# Fitting a Nanobody to Archaeal Rpo5

How does a protein grip a surface where oily side chains lie among charged ones? Covering the oily groups is favorable, but taking water away from a charge is costly unless a partner replaces it. That is the problem posed by our site on Rpo5, a subunit of archaeal DNA-directed RNA polymerase.

Here is the target: MKIDILKHTLVPHHEIHEILSAEEVEKLLKTYKIKKEDLPQILVTDPVVKAIGAKEGDVIKIIRRSPTAGESVAYRLVVRKEII

And here is the starting nanobody: QVQLQESGGGLVQPGGSLRLSCAASGFTVIKYAMGWFRQAPGKEREFVAASILGGIETNYADSVKGRFTISTDNAKNTVYLQMNSLNSGDTAVYYCAAVRAKSYRFDDPSEYKYWGQGTQVTVSS

This is the structural model for those sequences.
């Protein structure tokens, strides 16, 4: 079965995607008391991952700005999945 | 055994506020994606809000942004949905849902493994 990753995040004009450094990842995990493997995942084949040049094992920070809701942040671990 | 129990629903006037609670047992909310979904009669269940890994990330449906706030109390293992400026379009049964936070699509109800039984919110004049 092929995993159909529907477009769940577009890169709108006010979204910023960045690859975290090792130090930034360590600080994030310590702050929230989680492991890297606990993070929500994104496939290495995802168009956003390809567009920013992220590789398996990278952590992507996504910053969303809204005129009404302010700033929000998301984190994704880049992974490779087997197709079943 | 995983259980999710919603509470806090009720009848409210337009413009009013309610706070829903979802008490979780059998797992720790800080390792999970916790979502709120709602379903009005004759409609499909729709995404409302999600809190990932105890609040490291929050997401909202466009229809509720700026009016609803999801939060967690990790000590009580409970997720809240603060609903302000309610209108008739918010009338629905509200469900709490959970899945390990390795899922990619937290706004898709098919991604969630555990569900509460729901709490009714009715907005009427």
């Amino acid at each position: 079965m092929k995993i159909d990753i529907l477009k769940h995040t577009l890169v709108p004009h006010h979204e910023i995607h960045e690859i975290l450094s090792a130090e930034e990842v360590e600080k994030l995990l310590k702050t929230y008391k989680i492991k890297k493997e606990d993070l929500p995942q994104i496939l290495v084949t995802d168009p956003v991952v390809k567009a920013i040049g992220a590789k398996e094992g990278d952590v992507i920070k996504i910053i969303r700005r809204s005129p009404t809701a302010g700033e929000s942040v998301a984190y994704r671990l880049v992974v490779r999945k087997e197709i079943i | 055994q995983v259980q999710l129990q919603e509470s806090g629903g009720g009848l409210v006037q337009p413009g009013g506020s309610l706070r829903l609670s979802c008490a979780a047992s059998g797992f720790t909310v800080i390792k999970y994606a916790m979502g709120w979904f709602r379903q009005a009669p004759g409609k499909e269940r729709e995404f409302v809000a999600a809190s990932i890994l105890g609040g490291i990330e929050t997401n909202y449906a466009d229809s509720v942004k700026g009016r609803f706030t999801i939060s967690t109390d990790n000590a009580k293992n409970t997720v809240y949905l603060q609903m302000n400026s309610l209108n008739s379009g918010d009338t629905a049964v509200y469900y709490c849902a959970a899945v390990r936070a390795k899922s990619y699509r937290f706004d898709d109800p098919s991604e969630y493994k555990y569900w509460g039984q729901g709490t009714q919110v009715t907005v009427s004049s």

All the structures and binding effects we discuss are computed predictions, not laboratory measurements. Residues are numbered sequentially along each chain, not by an antibody scheme.

At the start, all three binding loops take part: CDR1 forms a salt bridge, CDR2 mixes hydrophobic and polar contacts, and CDR3 contributes aromatic rings. Each mutant is made from, and compared with, the best nanobody so far, which we call the parent.

## 1. Position 102

Lys102, in CDR3, only grazes target Glu37, Leu39, Pro40 and Gln41. Is binding impaired by changing lysine 102 to arginine?

Not at all; predicted binding is enhanced, and this mutant becomes the parent. Arg102 lies against target Ile83 and Ile84 and hydrogen-bonds to the latter's backbone. Since the charge is unchanged, arginine's reach and broad, hydrogen-bonding tip probably explain the gain.

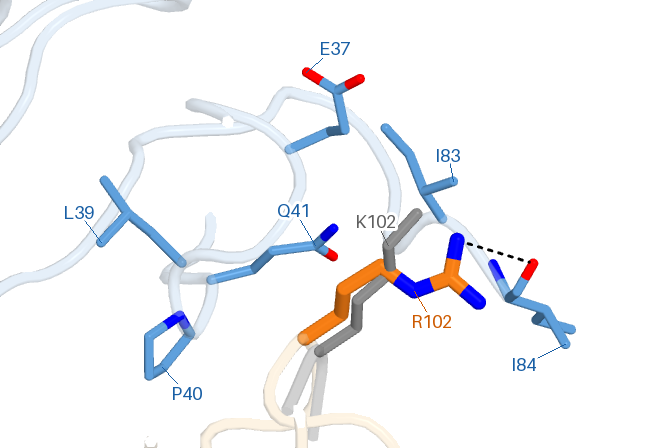
Lysine 102 (old side chain, gray) to arginine (new, orange), with target residues in blue, including Gln41, Ile83 and Ile84. Only one of the repeated predictions is pictured each time, with dashes for its possible hydrogen bonds; a bond that most other predictions lack is treated as absent in the text.

## 2. Positions 53 and 111

Leu53, in CDR2, rests on target Leu39, while Glu111, in CDR3, has no regular partner on the target. Would leucine 53 to serine with glutamate 111 to arginine be a step backward?

Yes, predicted binding worsens. No reliable bound arrangement emerges. Serine may leave a hydrophobic spot uncovered, though the charge reversal could also matter.

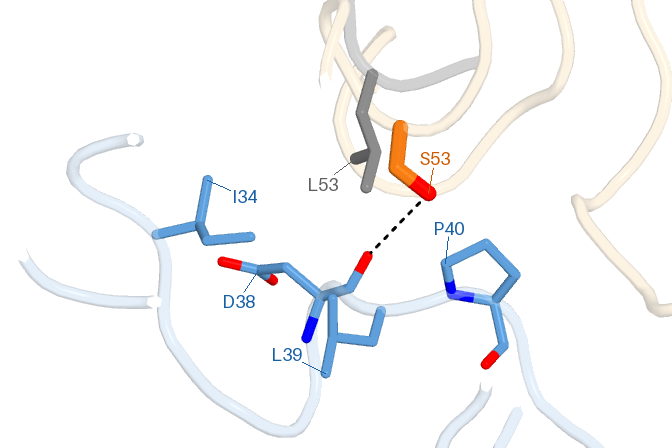
Leucine 53 to serine, near target Ile34, Asp38 and Leu39.

## 3. Positions 53 and 108

The parent keeps Leu53 on target Leu39, and its CDR3 residue Asp108 makes no lasting contact. Does leucine 53 to aspartate with aspartate 108 to glycine give better affinity?

No, far poorer predicted affinity, and the nanobody cannot be placed with confidence. Aspartate may be repelled by target Asp38, and glycine may loosen CDR3.

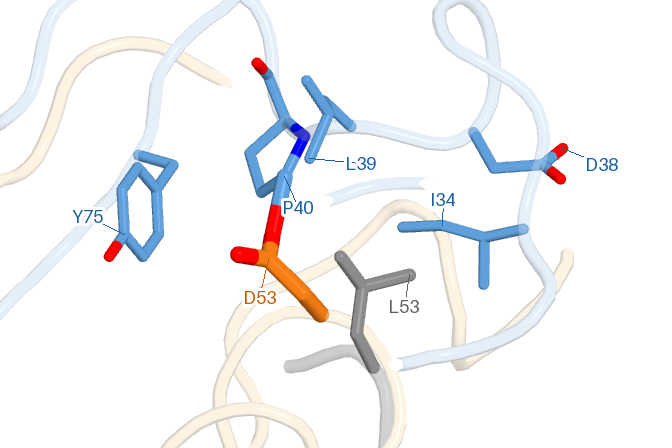
Leucine 53 to aspartate, near target Asp38 and Leu39.

## 4. Positions 104 and 105

In CDR3, Tyr104 leans on target Ile42 and Arg76, and Arg105 brushes target Lys7. Is binding impaired by tyrosine 104 to threonine with arginine 105 to isoleucine?

No, it is predicted to be roughly preserved, and the parent stays. Thr104 meets target Pro40 and Gln41, while Ile105 finds no steady partner. The ring seems dispensable, perhaps because new contacts offset the old.

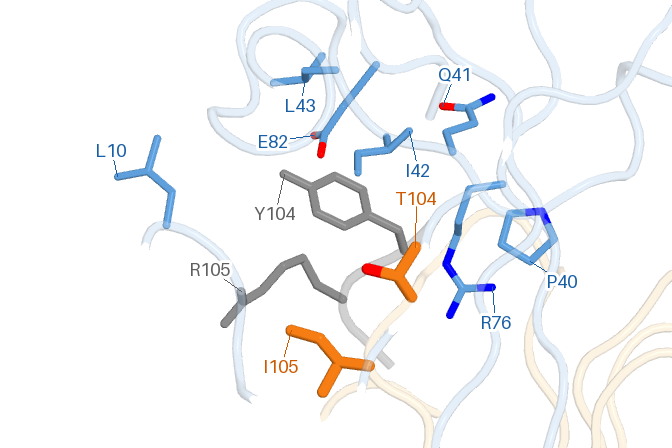
Tyrosine 104 to threonine and arginine 105 to isoleucine, with target Pro40, Gln41, Ile42 and Arg76.

## 5. Positions 59 and 101

In this parent, CDR2's Asn59 has no consistent contact, and CDR3's Ala101 skims target Asp38 and Pro40. Would asparagine 59 to tyrosine with alanine 101 to isoleucine set us back?

Yes, modelled binding worsens, and the complex becomes uncertain. Both side chains grow, so crowding is plausible, but we cannot tell which is responsible.

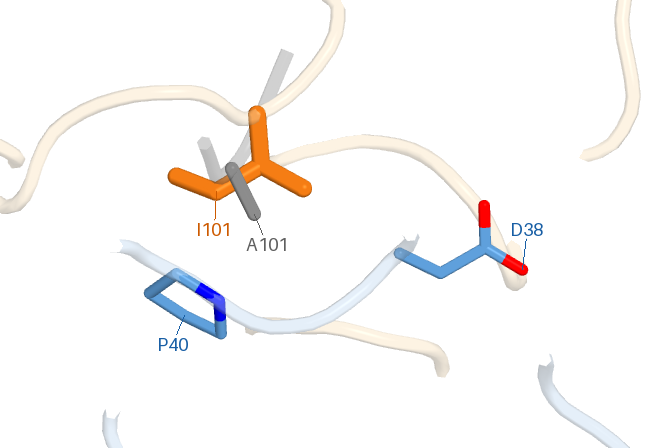
Alanine 101 to isoleucine, beside target Asp38 and Pro40.

## 6. Positions 102 and 104

Arg102 holds target Ile83 and Ile84, and Tyr104 touches target Ile42 and Arg76. Does arginine 102 to tyrosine with tyrosine 104 to glutamate improve on the parent's affinity?

No, computed affinity is much poorer, with no dependable structure to inspect. Both mutations make CDR3 more negative, which may sit badly near the target's acidic residues.

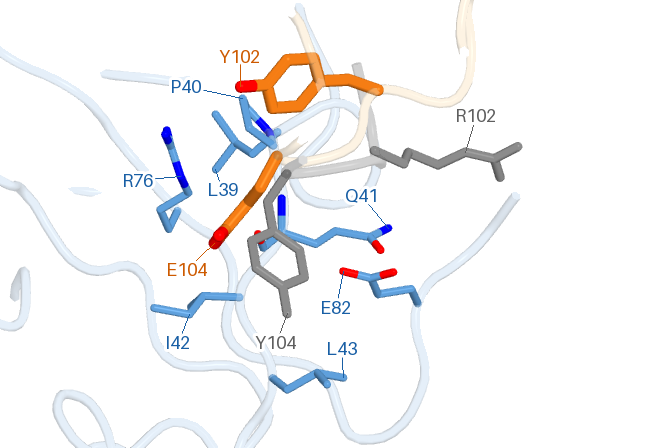
Arginine 102 to tyrosine and tyrosine 104 to glutamate, with target Gln41, Arg76 and Glu82.

## 7. Positions 102 and 104 again

Start from those same contacts. Is binding impaired by arginine 102 to methionine with tyrosine 104 to histidine?

Yes, severely, the prediction says, and it settles on no convincing placement. No acid is added this time, so losing arginine is a suspect, although histidine may contribute.

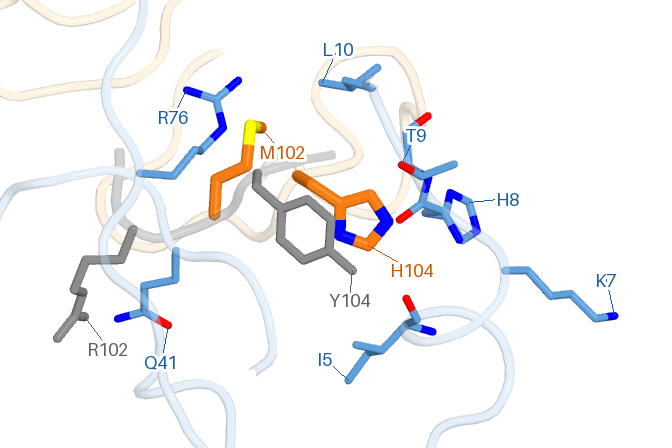
Arginine 102 to methionine and tyrosine 104 to histidine, overlaid on the parent's pose, with target Gln41 and Arg76.

## 8. Positions 30 and 104

Ile30, in CDR1, just reaches target Tyr32, and Tyr104 still lies on target Ile42 and Arg76. Would isoleucine 30 to serine with tyrosine 104 to serine be a step backward?

No, a large predicted step forward, and both serines pass into the new parent. The nanobody shifts, with Ser30 grazing target Ile34 and Ser104 against target Arg76. Smaller side chains may let it settle more snugly, but neither mutation can take the credit alone.

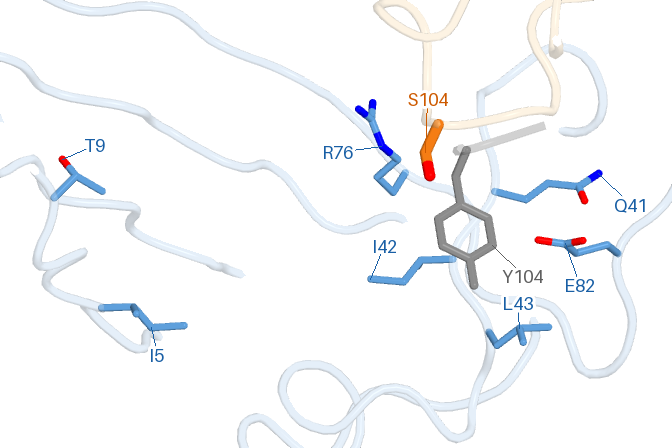
Tyrosine 104 to serine, with target Gln41, Ile42 and Arg76.

## 9. Positions 57 and 102

Glu57, in CDR2, now forms salt bridges with target Arg64 and Arg76 and touches target Ala74. Arg102 contacts target Gln41 and Ile83, with a backbone-to-backbone hydrogen bond to the glutamine. Does glutamate 57 to tyrosine with arginine 102 to lysine give better affinity?

No, far poorer expected affinity, and no trustworthy complex. Tyrosine cannot balance two positive charges, and lysine has already fared worse than arginine at 102, so both probably hurt.

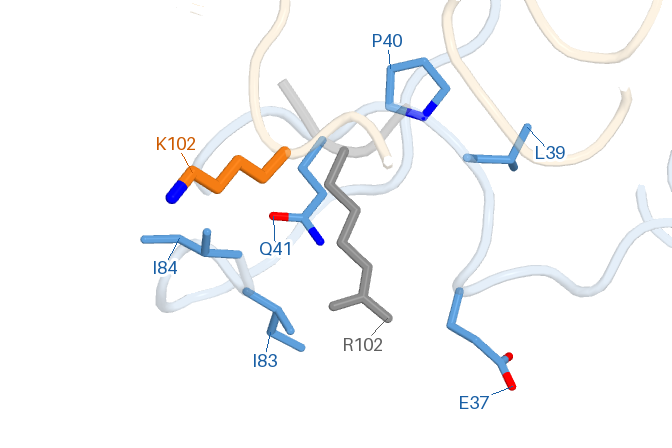
Arginine 102 to lysine, overlaid on the parent's pose, with target Gln41 and Ile83.

## 10. Position 52

Ile52, in CDR2, sits on target Pro40. Is binding impaired by isoleucine 52 to valine?

No, modelled binding is about the same, and we keep the parent. Val52 still reaches the proline, so isoleucine's extra carbon apparently adds little.

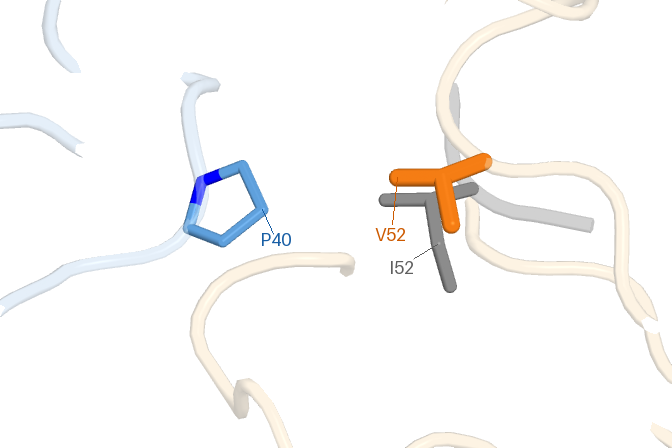
Isoleucine 52 to valine, against target Pro40.

## 11. Position 104

Ser104 rests against target Arg76. Would serine 104 to leucine be a step backward?

Yes, predicted binding worsens. Leu104 keeps that contact and adds target Pro40 and Gln41, but the binder's Arg102 loses target Ile83. Bulk here may nudge the loop out of place, so touching more residues need not help.

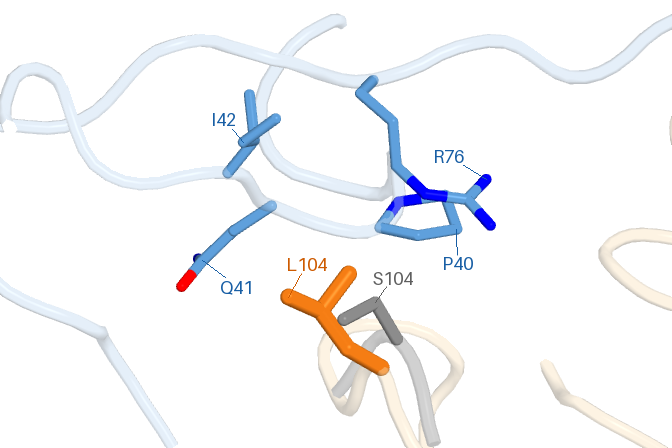
Serine 104 to leucine, with target Pro40, Gln41 and Arg76.

## 12. Positions 30 and 56

Ser30 lightly touches target Ile34, while Ile56, in CDR2, nestles among target Leu28, Tyr32 and Tyr75. Does serine 30 to isoleucine with isoleucine 56 to histidine raise affinity?

No, computed affinity falls steeply. Ile30 grazes target Tyr32 and Ile34, and His56 keeps only target Tyr32. The nanobody shifts, parting Leu53 from target Asp38 and Arg102 from target Ile83. Polar histidine probably fits the hydrophobic patch poorly, though the reversal at 30 may share the blame.

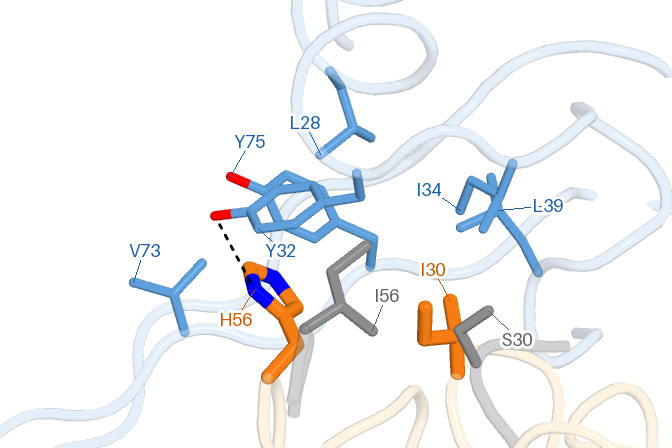
Serine 30 to isoleucine and isoleucine 56 to histidine, with target Leu28, Tyr32, Ile34 and Tyr75.

## 13. Positions 100, 102 and 104

In CDR3, Arg100 forms a salt bridge with target Asp38, Arg102 engages target Gln41 and Ile83, and Ser104 meets target Arg76. Is binding impaired by arginine 100 to alanine, arginine 102 to leucine and serine 104 to threonine?

Yes, predicted binding is greatly impaired, leaving no clear arrangement. Removing two positive charges near target acids is a likely cause.

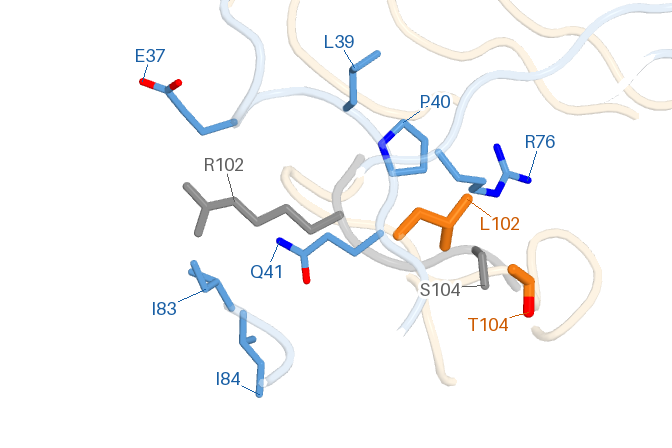
Arginine 102 to leucine and serine 104 to threonine, overlaid on the parent's pose, with target Gln41, Arg76 and Ile83.

## 14. Positions 28, 52 and 99

Neither Thr28 in CDR1 nor Val99 in CDR3 steadily touches the target, while Ile52 covers target Pro40. Would threonine 28 to proline, isoleucine 52 to valine and valine 99 to methionine cost us ground?

No, we gain ground in the prediction, and all three carry forward. Val52 keeps its contact, and Pro28 and Met99 make no lasting ones. Elsewhere, Arg105 gains a salt bridge with target Glu82, while Arg102 loses target Ile83. Valine alone changes little, so the other mutations may help by shaping the loops, but their contacts do not explain the gain.

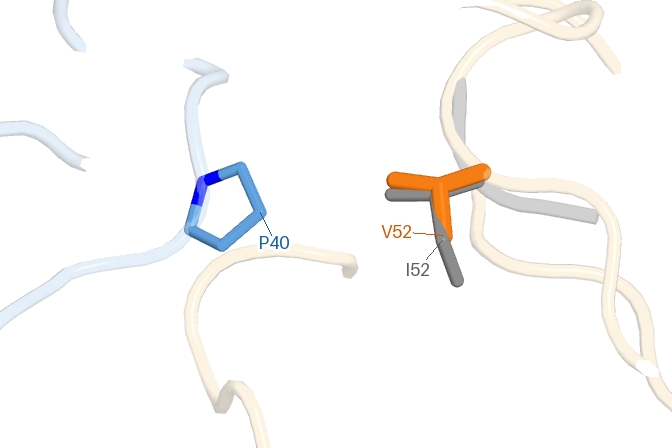
Isoleucine 52 to valine, beside target Pro40.

## 15. Positions 52 and 102

Val52 touches target Pro40, and Arg102 lies along target Gln41, bonded backbone to backbone. Does valine 52 to isoleucine with arginine 102 to leucine give better affinity than the parent has?

No, far poorer predicted affinity, without a credible complex. Isoleucine and valine look interchangeable in mutant 10, so suspicion falls on losing the arginine.

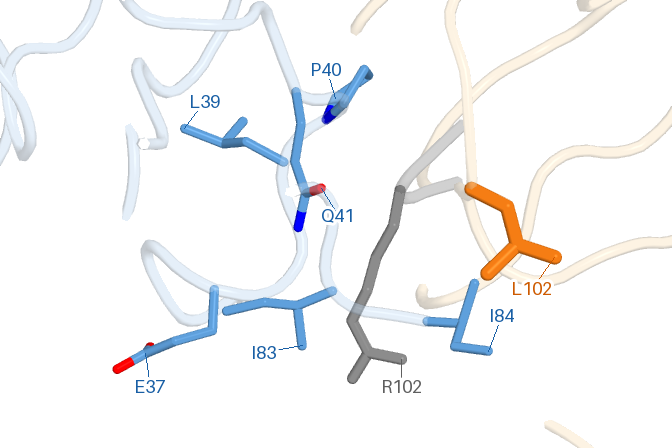
Arginine 102 to leucine, overlaid on the parent's pose, with target Glu37 and Gln41.

## 16. Positions 55, 56 and 102

Gly55, in CDR2, brushes target Tyr32; Ile56 contacts target Leu28, Tyr32 and Tyr75; Arg102 holds target Gln41. Is binding impaired by glycine 55 to alanine, isoleucine 56 to leucine and arginine 102 to phenylalanine?

Yes, modelled binding suffers badly. Ala55 still brushes the tyrosine, and Phe102 keeps the backbone bond and adds target Ile83 and Ile84, but Leu56 misses target Leu28. The added packing apparently cannot repay the other changes, perhaps the altered shape at 56 or the lost charge.

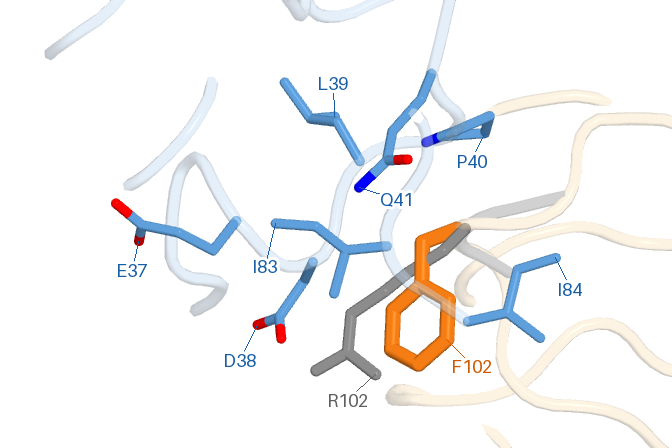
Arginine 102 to phenylalanine, with target Gln41, Ile83 and Ile84.

## 17. Positions 52 and 56

Val52 rests on target Pro40, and Ile56 spans target Leu28, Tyr32 and Tyr75. Would valine 52 to leucine with isoleucine 56 to threonine be a step backward?

Yes, a large one by prediction. Leu52 keeps the proline, but the binder's Phe106 loses it, and Thr56 retains only target Tyr32. Leucine may displace the phenylalanine, while threonine is probably too small and polar.

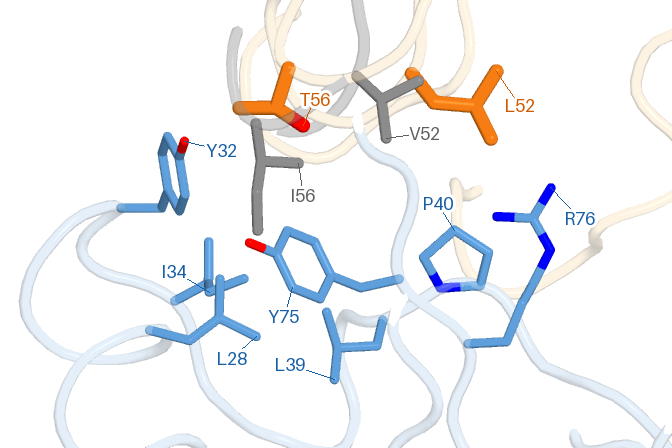
Valine 52 to leucine and isoleucine 56 to threonine, with target Leu28, Tyr32, Pro40 and Tyr75.

## 18. Positions 56 and 105

Ile56 fills that same patch, and Arg105 pairs with target Glu82. Does isoleucine 56 to valine with arginine 105 to histidine give better affinity?

No, expected affinity is poorer. Val56 keeps both target tyrosines but loses target Leu28, and His105 scarcely reaches the glutamate. Either shortened side chain could account for the loss.

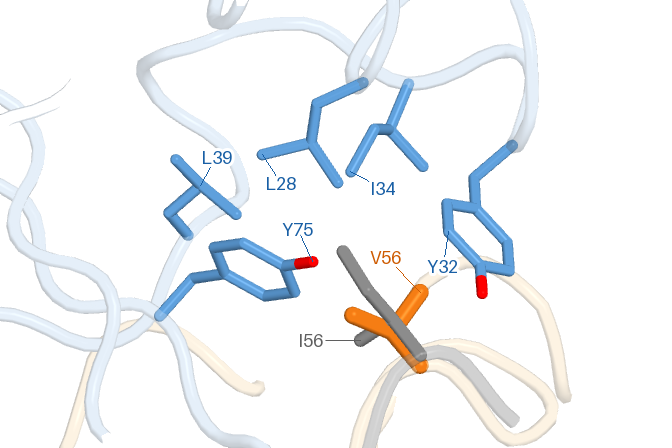
Isoleucine 56 to valine, with target Leu28, Tyr32 and Tyr75.

## 19. Positions 53, 102 and 105

Leu53 covers target Ile34, Asp38 and Leu39, while Arg102 and Arg105 engage target Gln41 and Glu82, respectively. Is binding impaired by leucine 53 to histidine, arginine 102 to isoleucine and arginine 105 to aspartate?

Yes, predicted binding drops sharply, and the placement is unresolved. Aspartate would face another acid, and the other mutations probably sacrifice useful packing and charge.

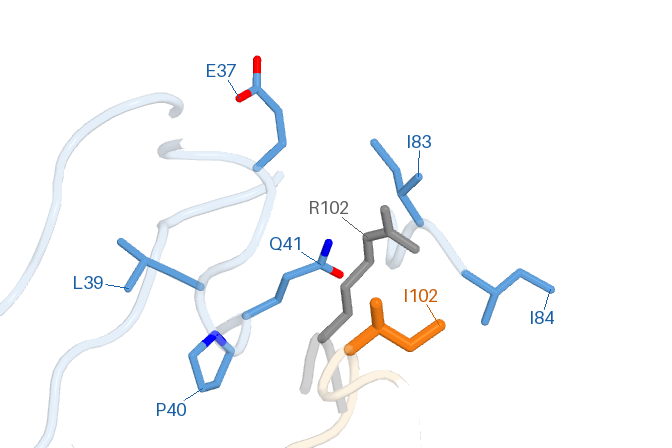
Arginine 102 to isoleucine, overlaid on the parent's pose, with target Gln41 and Ile83.

## What does this target want?

The best design is mutant 14, which carries Pro28, Ser30, Val52, Met99, Arg102 and Ser104. It is predicted to bind far better than the starting nanobody, with moderate confidence in the modelled interface.

Its sequence is: QVQLQESGGGLVQPGGSLRLSCAASGFPVSKYAMGWFRQAPGKEREFVAASVLGGIETNYADSVKGRFTISTDNAKNTVYLQMNSLNSGDTAVYYCAAMRARSSRFDDPSEYKYWGQGTQVTVSS

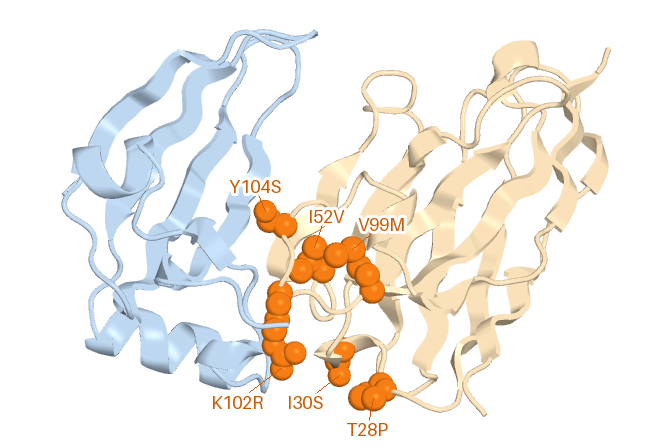
The whole final complex, with the target pale blue, the binder pale orange and side chains that differ from the start as orange spheres.

The predictions favor closely fitted hydrophobic side chains: the binder's Ile56 against target Leu28, Tyr32 and Tyr75, its Leu53 against target Ile34 and Leu39, and valine or isoleucine at 52 joining Phe106 over target Pro40.

Around these, they favor complementary charges: Lys31 for target Asp38, Glu57 for target Arg64 and Arg76, and Arg105 for target Glu82. In CDR3, they prefer arginine at 102, alongside target Gln41, and small serine over leucine at 104.

What should we avoid? Every mutant that replaces Leu53, Ile56 or Arg102 is predicted to bind worse, although each also carries other mutations. With that caution, the predictions argue against polar side chains on the hydrophobic patches, against stripping the positive charge from position 102, and against adding bulk merely to touch more of the target.